Q: The target is a flavodoxin domain-containing protein from Bacillota.

Target sequence: MKYLILYATKYGATKEVAEKLDSLLDETDVINIKTEKIPDVSMFDAVIIGSPVTAGMVKASIKDFINANKNELMTKPLGIYLCGLQTDNEEEYLEQNFPKDLLAHAKTKSCVGGIYDPNKCGFFARVAIKKVAKLTEYTNTLDSTKISEFAKAMTGV

Starting minibinder: GKEELLKLFKLMEKALKSDDPEEAMDEADDVYDELVENGEFDEEDKELIAEKAEEFAKYIAFIS

Co-folded model of the target and the binder:
């Protein structure tokens, strides 16, 4: 099975998850939606889409890709992962950002944690994360169990 | 100064209404960094900016 892993990232968490999924899956093309040419979805047997969540919102480029390719995505095994430090509202974030029928079609969908690096964040992000999450130092909350379960679900065990 | 503060606050409010708030806040951060580098903000200005950022914190938390 040949996988496309298409991700958006600003600070690296969704990329790190994509690299971990690549190590767990046999044949993957890992594509950064911002910096690389997006391949034709028809070339792949399965698709994995990853995005950070900012203020409850997935990256616009990921939404645009989904809207442009929805019909074909509905014909293939699909996984959706979100990265964020606040995982309590996983279902709400998914429902706010993705069509209901796409979410019902997806084999797996989850928020897998995130990474906060204050040295890579701008002033407003640092203030917000300190206020909302009470974090001032490097923090990595990526859930390796959730990531492994995500990969297992995509293989159809 | 006062005009630079107003410009920055408008960019922050734009981010609250944006379909891509992360990108809109990047624009605000770029402006903020430039104005700080140019010495445009005194201590009162910095305090006002911090107060404004805290107002938006629950709506603009960035997680990646």
């Amino acid at each position: 099975m040949k996988y496309l892993i298409l991700y958006a990232t600003k600070y690296g968490a969704t990329k790190e998850v994509a690299e971990k999924l690549d190590s767990l899956l046999d044949e993957t093309d890992v594509i950064n939606i911002k910096t690389e040419k997006i391949p034709d979805v028809s070339m792949f047997d399965a698709v994995i889409i990853g995005s950070p969540v900012t203020a409850g919102m997935v990256k616009a480029s990921i939404k645009d890709f989904i809207n442009a390719n929805k019909n074909e995505l509905m014909t293939k095994p699909l996984g959706i992962y979100l990265c964020g430090l606040q995982t309590d509202n996983e279902e709400e974030y998914l429902e706010q950002n993705f069509p209901k029928d796409l979410l019902a079609h997806a084999k797996t969908k989850s928020c897998v944690g995130g990474i906060y690096d204050p040295n890579k964040c701008g002033f407003f992000a640092r203030v917000a994360i300190k206020k909302v999450a009470k974090l001032t130092e490097y923090t990595n909350t990526l859930d390796s169990t959730k990531i492994s379960e995500f990969a297992k679900a995509m293989t159809g065990v | 100064g006062k005009e630079e503060l107003l410009k920055l606050f408008k960019l922050m409010e734009k981010a609250l209404k944006s379909d891509d708030p992360e990108e809109a806040m990047d624009e605000a951060d770029d402006v903020y960094d430039e104005l700080v580098e140019n010495g445009e903000f005194d201590e009162e200005d910095k305090e006002l900016i911090a107060e404004k950022a805290e107002e938006f914190a629950k709506y603009i938390a960035f997680i990646s």

A: The structures and binding effects discussed here are computed, and none is measured.

Q: Glu54, in the binder's third helix, only grazes the target's Val127 and Lys131. Should I expect Glu54Pro to boost binding?

A: No, expect a decline. The mutant has no reliable predicted pose. Proline lacks the backbone NH that a helix needs, so it probably distorts this one. The starting design remains the template.

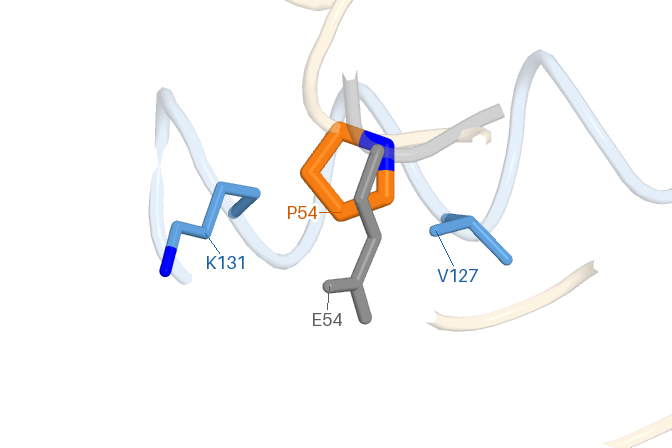
Glu54Pro beside target Val127 and Lys131, with the old side chain gray, the new one orange and target residues blue. Throughout, dashed lines are the polar contacts of just the one model drawn; the text counts only contacts that most of the models share.

Q: Binder Glu22, in the second helix, lies against target Lys10 and Thr54 and forms a salt bridge with Lys59. Binder Ala57, in the third, touches target Ala128 and Lys131. Do Glu22Ser and Ala57Ile together hold the target more firmly than the template does?

A: No, about as firmly in the prediction, so neither is kept. Ser22 gives up the salt bridge but hydrogen-bonds to target Lys10, while Ile57 keeps alanine's partners. Gains and losses may cancel.

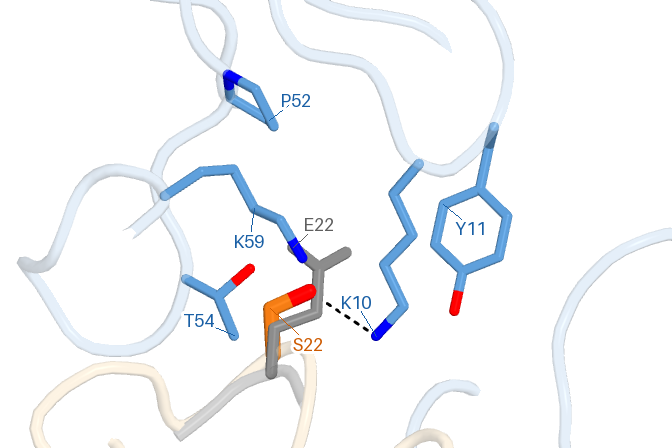
Glu22Ser with target Lys10, Thr54 and Lys59.

Q: If the binder's lightly engaged Glu54 were changed by Glu54Gln, would binding suffer?

A: No, it is predicted to hold steady, and the template stays. Glutamine brushes target Val127 and Lys131 as glutamate does, suggesting that the charge contributes little in this pose.

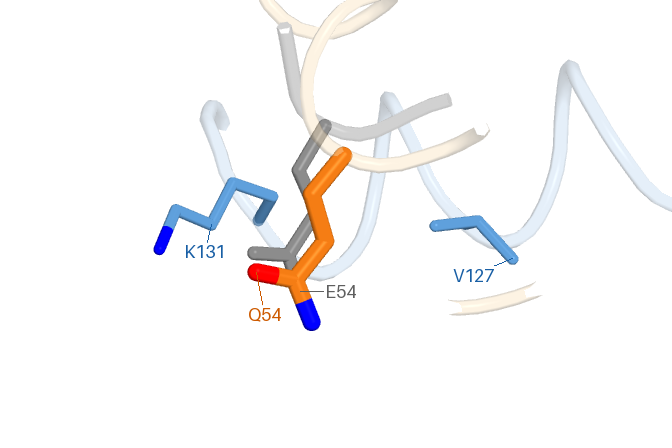
Glu54Gln with target Val127 and Lys131.

Q: Binder Ala28, in the second helix, rests on target Phe124, and Phe62, near the binder's end, skims target Thr54. Should I expect Ala28Leu with Phe62Ser to boost binding?

A: Yes, a boost is likely, and this mutant becomes the template. Leu28 still meets Phe124, Ser62 has no lasting target contact, and the pose shifts. Binder Met25 gains target Ala125, while binder Ile49 leaves Phe123 and Phe124. Leucine may cover the aromatic ring better than alanine, but neither mutation can be credited alone.

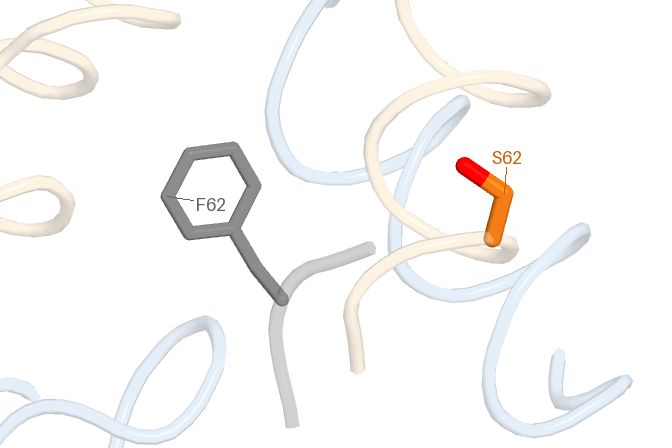
Phe62Ser, with the old binder laid onto the new pose and no target residue close enough to draw.

Q: Leu8, in the binder's first helix, also sits against target Phe124. Does Leu8Phe give a firmer hold?

A: No, the predicted hold is far weaker, with no trustworthy pose, and leucine stays. Aromatic rings can pack well together, but this larger, rigid side chain may crowd Phe124 or the binder's own core.

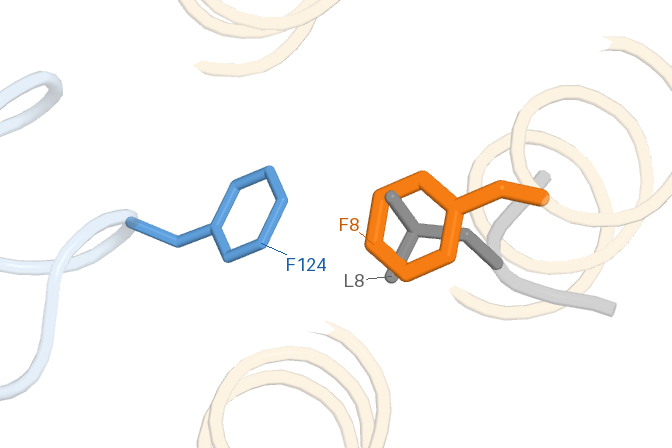
Leu8Phe with target Phe124.

Q: In the current template, binder Glu54 forms a salt bridge with target Lys131. Would binding suffer with Glu54Tyr?

A: Yes, it is predicted to suffer, so the mutation is dropped. Tyrosine lies against Lys131 without pairing with its charge, and binder Lys58 loses touch with that residue. The glutamate seems more useful now that the pose has shifted.

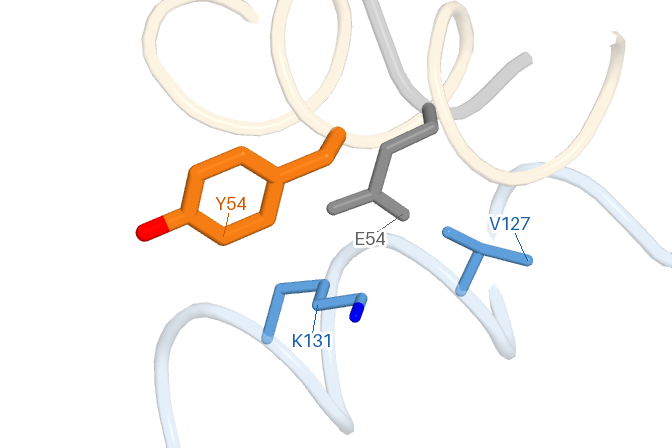
Glu54Tyr with target Val127 and Lys131.

Q: Binder Glu22 contacts target Lys10, Thr54 and Lys59, forming a salt bridge with the last. Should I expect Glu22Gly to boost binding?

A: Yes, a boost is likely, and Gly22 joins the template. Glycine hardly reaches Thr54 or Lys59, but its neighbors rearrange. Binder Pro21 gains target Thr54, and binder Asp26 switches its salt bridge from Lys10 to Lys59, while binder Asp20 loses its own bridge to Lys59. Removing the side chain may let this end of the helix settle against the target's loops.

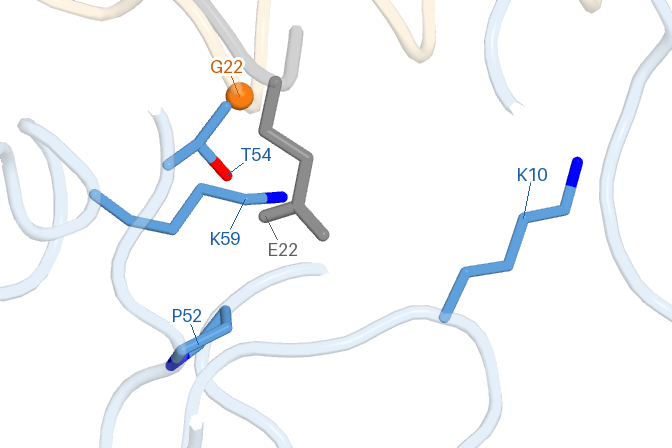
Glu22Gly with target Lys10, Thr54 and Lys59.

Q: Binder Ala57 now touches target Val127 and Lys131. I'm curious whether Ala57Leu leaves the target bound more firmly.

A: No, less firmly by prediction, so alanine stays. Leu57 meets Val127 and Ala128, while binder Phe56 loses target Phe124 and binder Leu8 picks it up. The added bulk may displace the third helix, although isoleucine was tolerated alongside Glu22Ser in the earlier pose.

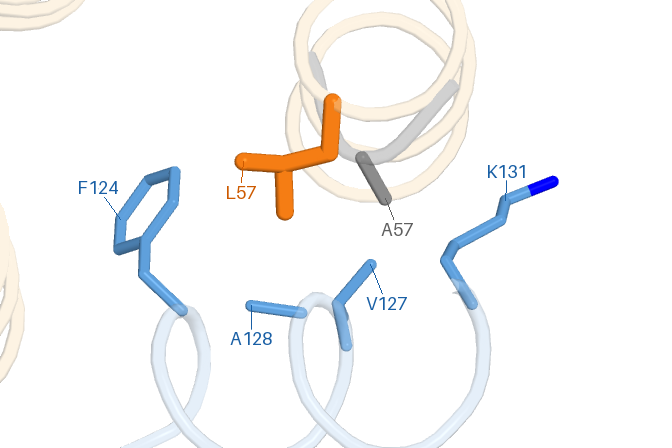
Ala57Leu with target Phe124, Val127, Ala128 and Lys131.

Q: Binder Gly22 grazes target Thr54 and Lys59, and binder Ala53, in the third helix, nestles against target Phe123 and Phe124. Would Gly22Ala with Ala53Met hurt binding?

A: Yes, badly in the prediction, and both are discarded. No dependable pose emerges. Position 22 has accommodated larger residues than alanine, so methionine crowding the phenylalanines is the likelier cause, though the effects are not separated.

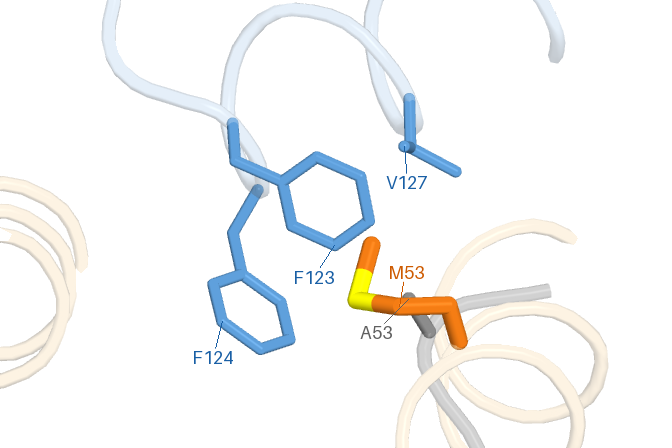
Ala53Met laid onto the earlier design's pose, with target Phe123, Phe124 and Val127.

Q: Binder Glu54 pairs with target Lys131, and binder Ala57 touches Val127 and Lys131. Should I expect a boost from Glu54Gln with Ala57Tyr?

A: No, expect a decline, leaving the template unchanged. Gln54 replaces the salt bridge with a hydrogen bond. Tyr57 contacts target Phe124, Val127 and Ala128 and hydrogen-bonds to the Phe124 backbone, but binder Phe56 loses Phe124. The missing charge, the extra bulk or both could outweigh the new contacts.

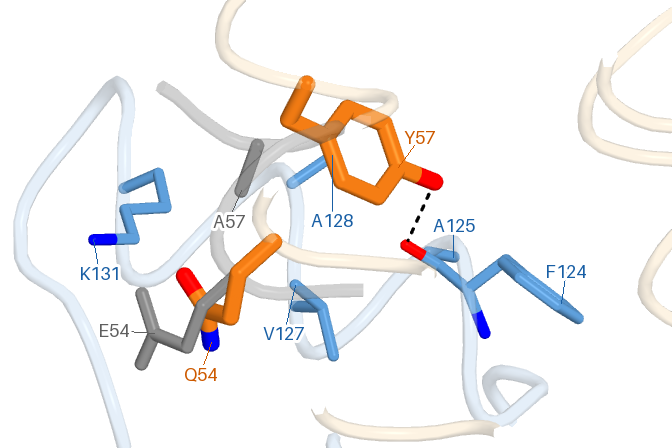
Ala57Tyr and Glu54Gln with target Phe124, Val127, Ala128 and Lys131.

Q: Binder Leu28 lies on target Phe124, and binder Ala61, late in the third helix, on target Lys131 and Val132. Do Leu28Glu and Ala61Ile bind the target more firmly?

A: No, far less firmly as modelled, and neither is retained. Glu28 still touches Phe124, while Ile61 only just reaches Val132. Binder Asp29 loses its hydrogen bond to the target's Ala125 backbone, and binder Ala53 and Phe56 lose aromatic contacts. Burying a carboxylate against a nonpolar ring is probably costly, though isoleucine may share the blame.

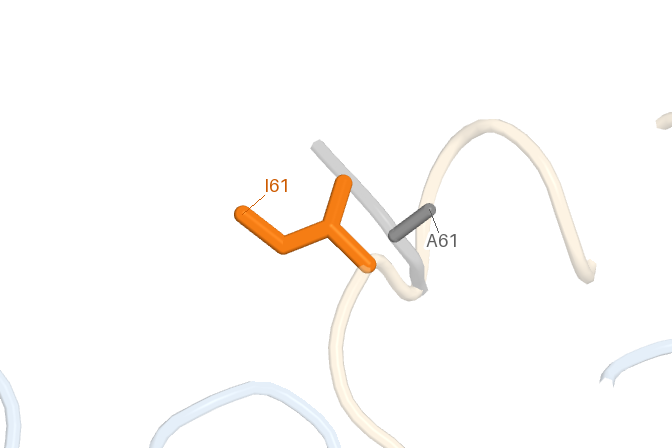
Ala61Ile, with the old binder laid onto the new pose and no target residue near enough to show.

Q: Beside the binder's Gly22, which skims target Thr54 and Lys59, Glu23 forms salt bridges with target Lys34 and Lys59. If Gly22Pro and Glu23Ile were made, would binding suffer?

A: Yes, a large loss is predicted, with no credible pose, so the template stands. Isoleucine cannot pair with lysines, and a proline following binder Pro21 may constrain the start of the helix. Either could be responsible.

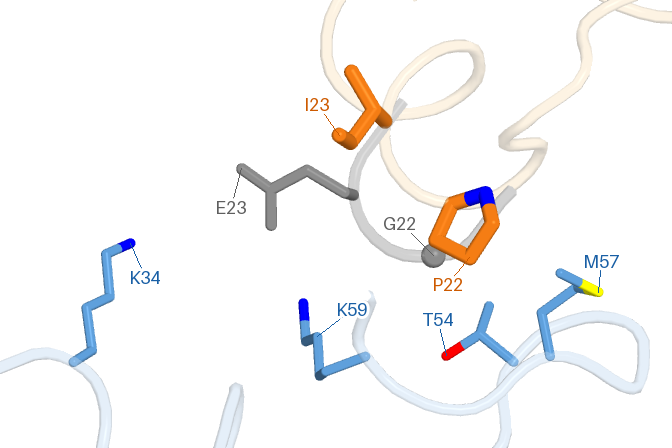
Gly22Pro and Glu23Ile with target Lys34, Thr54, Met57 and Lys59.

Q: Asp29, in the binder's second helix, touches target Gly122 and Phe124 and hydrogen-bonds to the backbone of Phe123, Phe124 and Ala125. Should I expect Asp29Asn to improve binding?

A: No, expect a decline, so aspartate stays. Asparagine keeps the bonds to Phe123 and Phe124 but loses Ala125, and binder Phe56 leaves Phe124. These target residues begin a helix, where exposed backbone NH groups favor a negatively charged acceptor. A neutral amide probably caps that helix less well.

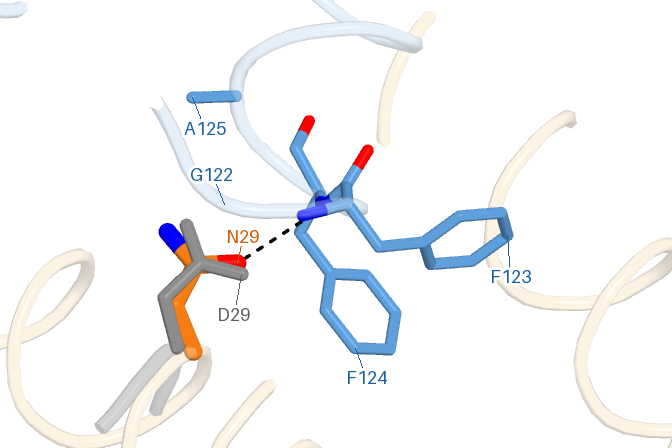
Asp29Asn with target Gly122, Phe123, Phe124 and Ala125.

Q: Pro21 opens the binder's second helix, against target Thr54, Ala55 and Met57. Does Pro21Leu tighten the hold?

A: No, the predicted hold is about the same, and proline stays. Leucine keeps Thr54 and Met57 but not Ala55, while binder Asp19 gains a backbone hydrogen bond to target Lys63. Either nonpolar side chain seems adequate here.

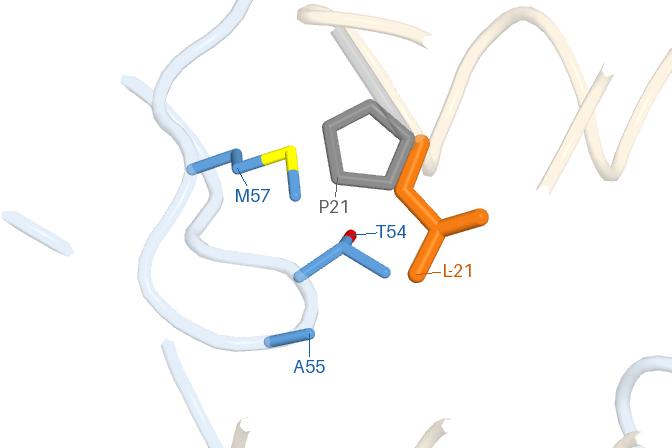
Pro21Leu with target Thr54, Ala55 and Met57.

Q: Binder Asp29 bonds to the target backbone from Phe123 to Ala125, whereas binder Asp30 has no consistent partner on the target. Would binding suffer with Asp29Gln and Asp30Ala?

A: Yes, it is expected to suffer, and both are left behind. Ala30 makes no stable contact either. Gln29, like asparagine, bonds to Phe123 and Phe124 but misses Ala125, and binder Asp26 loses its salt bridge to target Lys59. This fits a preference for aspartate at 29, though removing the charge at 30 may also matter.

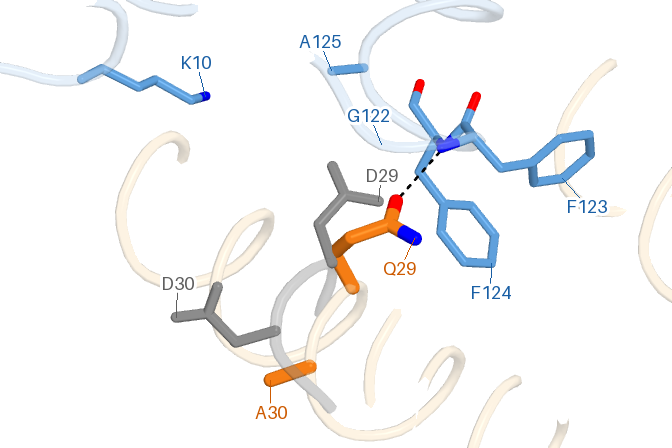
Asp29Gln and Asp30Ala with target Lys10, Phe123, Phe124 and Ala125.

Q: Should I expect a boost from Ala57Asp, where the binder's alanine meets target Val127 and Lys131?

A: No, expect a steep decline, so the template is unchanged. Aspartate contacts Val127 and Ala128 and hydrogen-bonds to the Ala128 backbone, but forms no salt bridge with Lys131. Binder Phe56 again loses target Phe124. Stripping water from a charge on this nonpolar patch probably adds to the cost of a larger side chain.

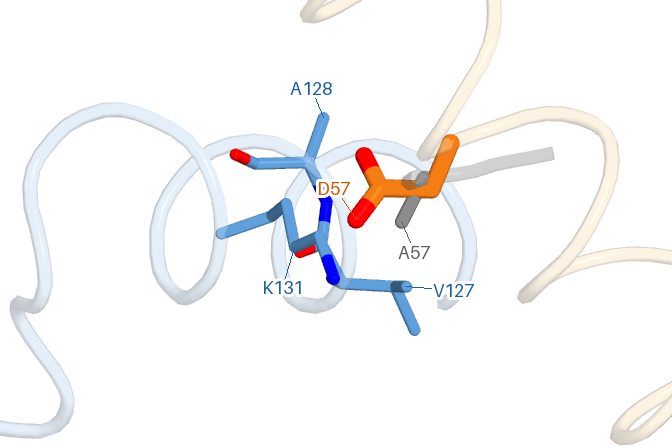
Ala57Asp with target Val127, Ala128 and Lys131.

Q: Ser18, in the loop between the binder's first two helices, just brushes target Met57. Does Ser18Lys leave the target more firmly bound?

A: No, less firmly in the prediction, and serine stays. Lysine finds no steady partner, and binder Phe56 loses target Phe124. The local contacts do not explain the decline, though added positive charge near a lysine-rich surface may be unfavorable.

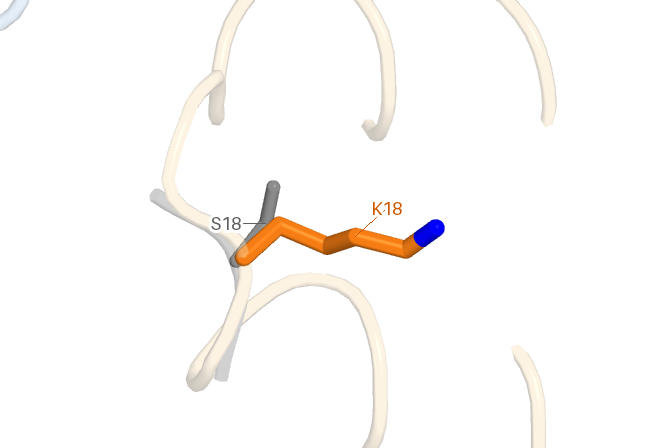
Ser18Lys, with no target residue close enough to draw.

Q: Met12, in the binder's first helix, rests against target Phe124. If Met12Tyr were made, would binding suffer?

A: No, predicted binding actually improves, and this mutant becomes the template. Tyrosine itself makes only glancing contact with Phe124. However, binder Met25 and Ala57 gain target Ala128, and binder Ile49 regains Phe124. Binder Pro21 loses target Ala55, and binder Glu54 loses its salt bridge to Lys131. The benefit is probably indirect, through adjusted packing of the binder's helices.

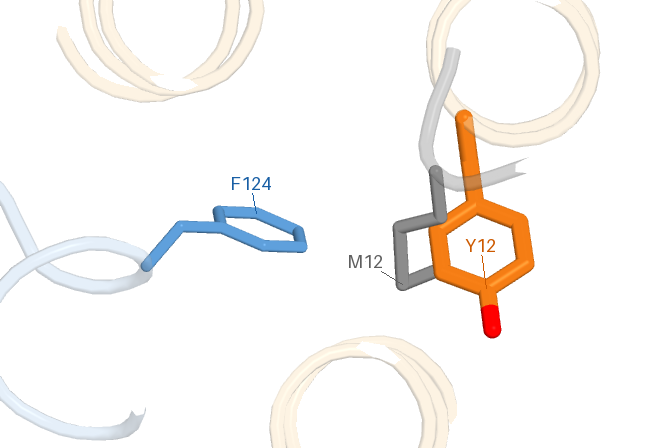
Met12Tyr with target Phe124.

Q: Which design is best overall?

A: That last template, carrying Met12Tyr, Glu22Gly, Ala28Leu and Phe62Ser. It is predicted to bind far better than the starting design, with a confidently modelled interface.

Final sequence: GKEELLKLFKLYEKALKSDDPGEAMDELDDVYDELVENGEFDEEDKELIAEKAEEFAKYIASIS

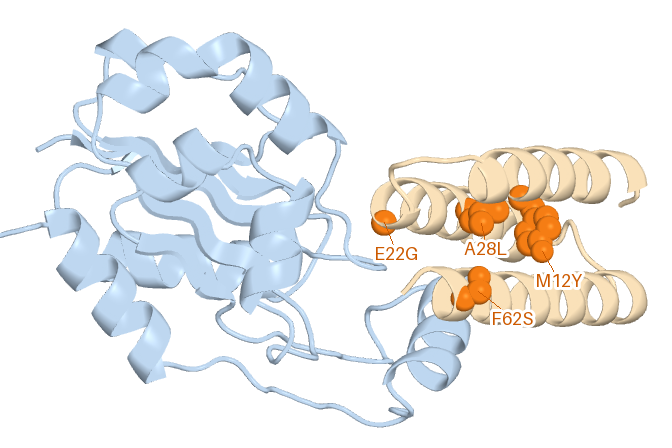
The whole final complex, with the target pale blue, the binder pale orange and side chains that differ from the start as orange spheres.

Q: What does this target want from a binder?

A: The predictions favor a fitted, largely nonpolar cradle for target Phe123 and especially Phe124, built from binder Met25, Leu28, Tyr32, Ile49, Ala53 and Phe56. Small alanines at binder positions 53 and 57 appear to let the third helix lie close to the target helix bearing Val127 and Ala128. Tyrosine is favored at 12, despite little direct contact.

Among polar contacts, they favor aspartate at binder position 29 to cap the target backbone from Phe123 to Ala125. Acidic binder residues also suit the target's lysines: Glu23 pairs with Lys34 and Lys59, Asp26 with Lys59, and Asp30 with Lys10. Near the target's loops, binder Asp20 bonds to the Ala60 backbone, position 21 accepts proline or leucine, and glycine beats glutamate at 22.

The predictions argue against proline within the third helix, phenylalanine at binder position 8, neutral amides at 29, lysine at 18, and bulk or negative charge at 57 in the shifted pose. On evidence from paired mutations only, they also discourage enlarging binder Ala53 or Ala61, putting a charge at 28, or removing the one at 23.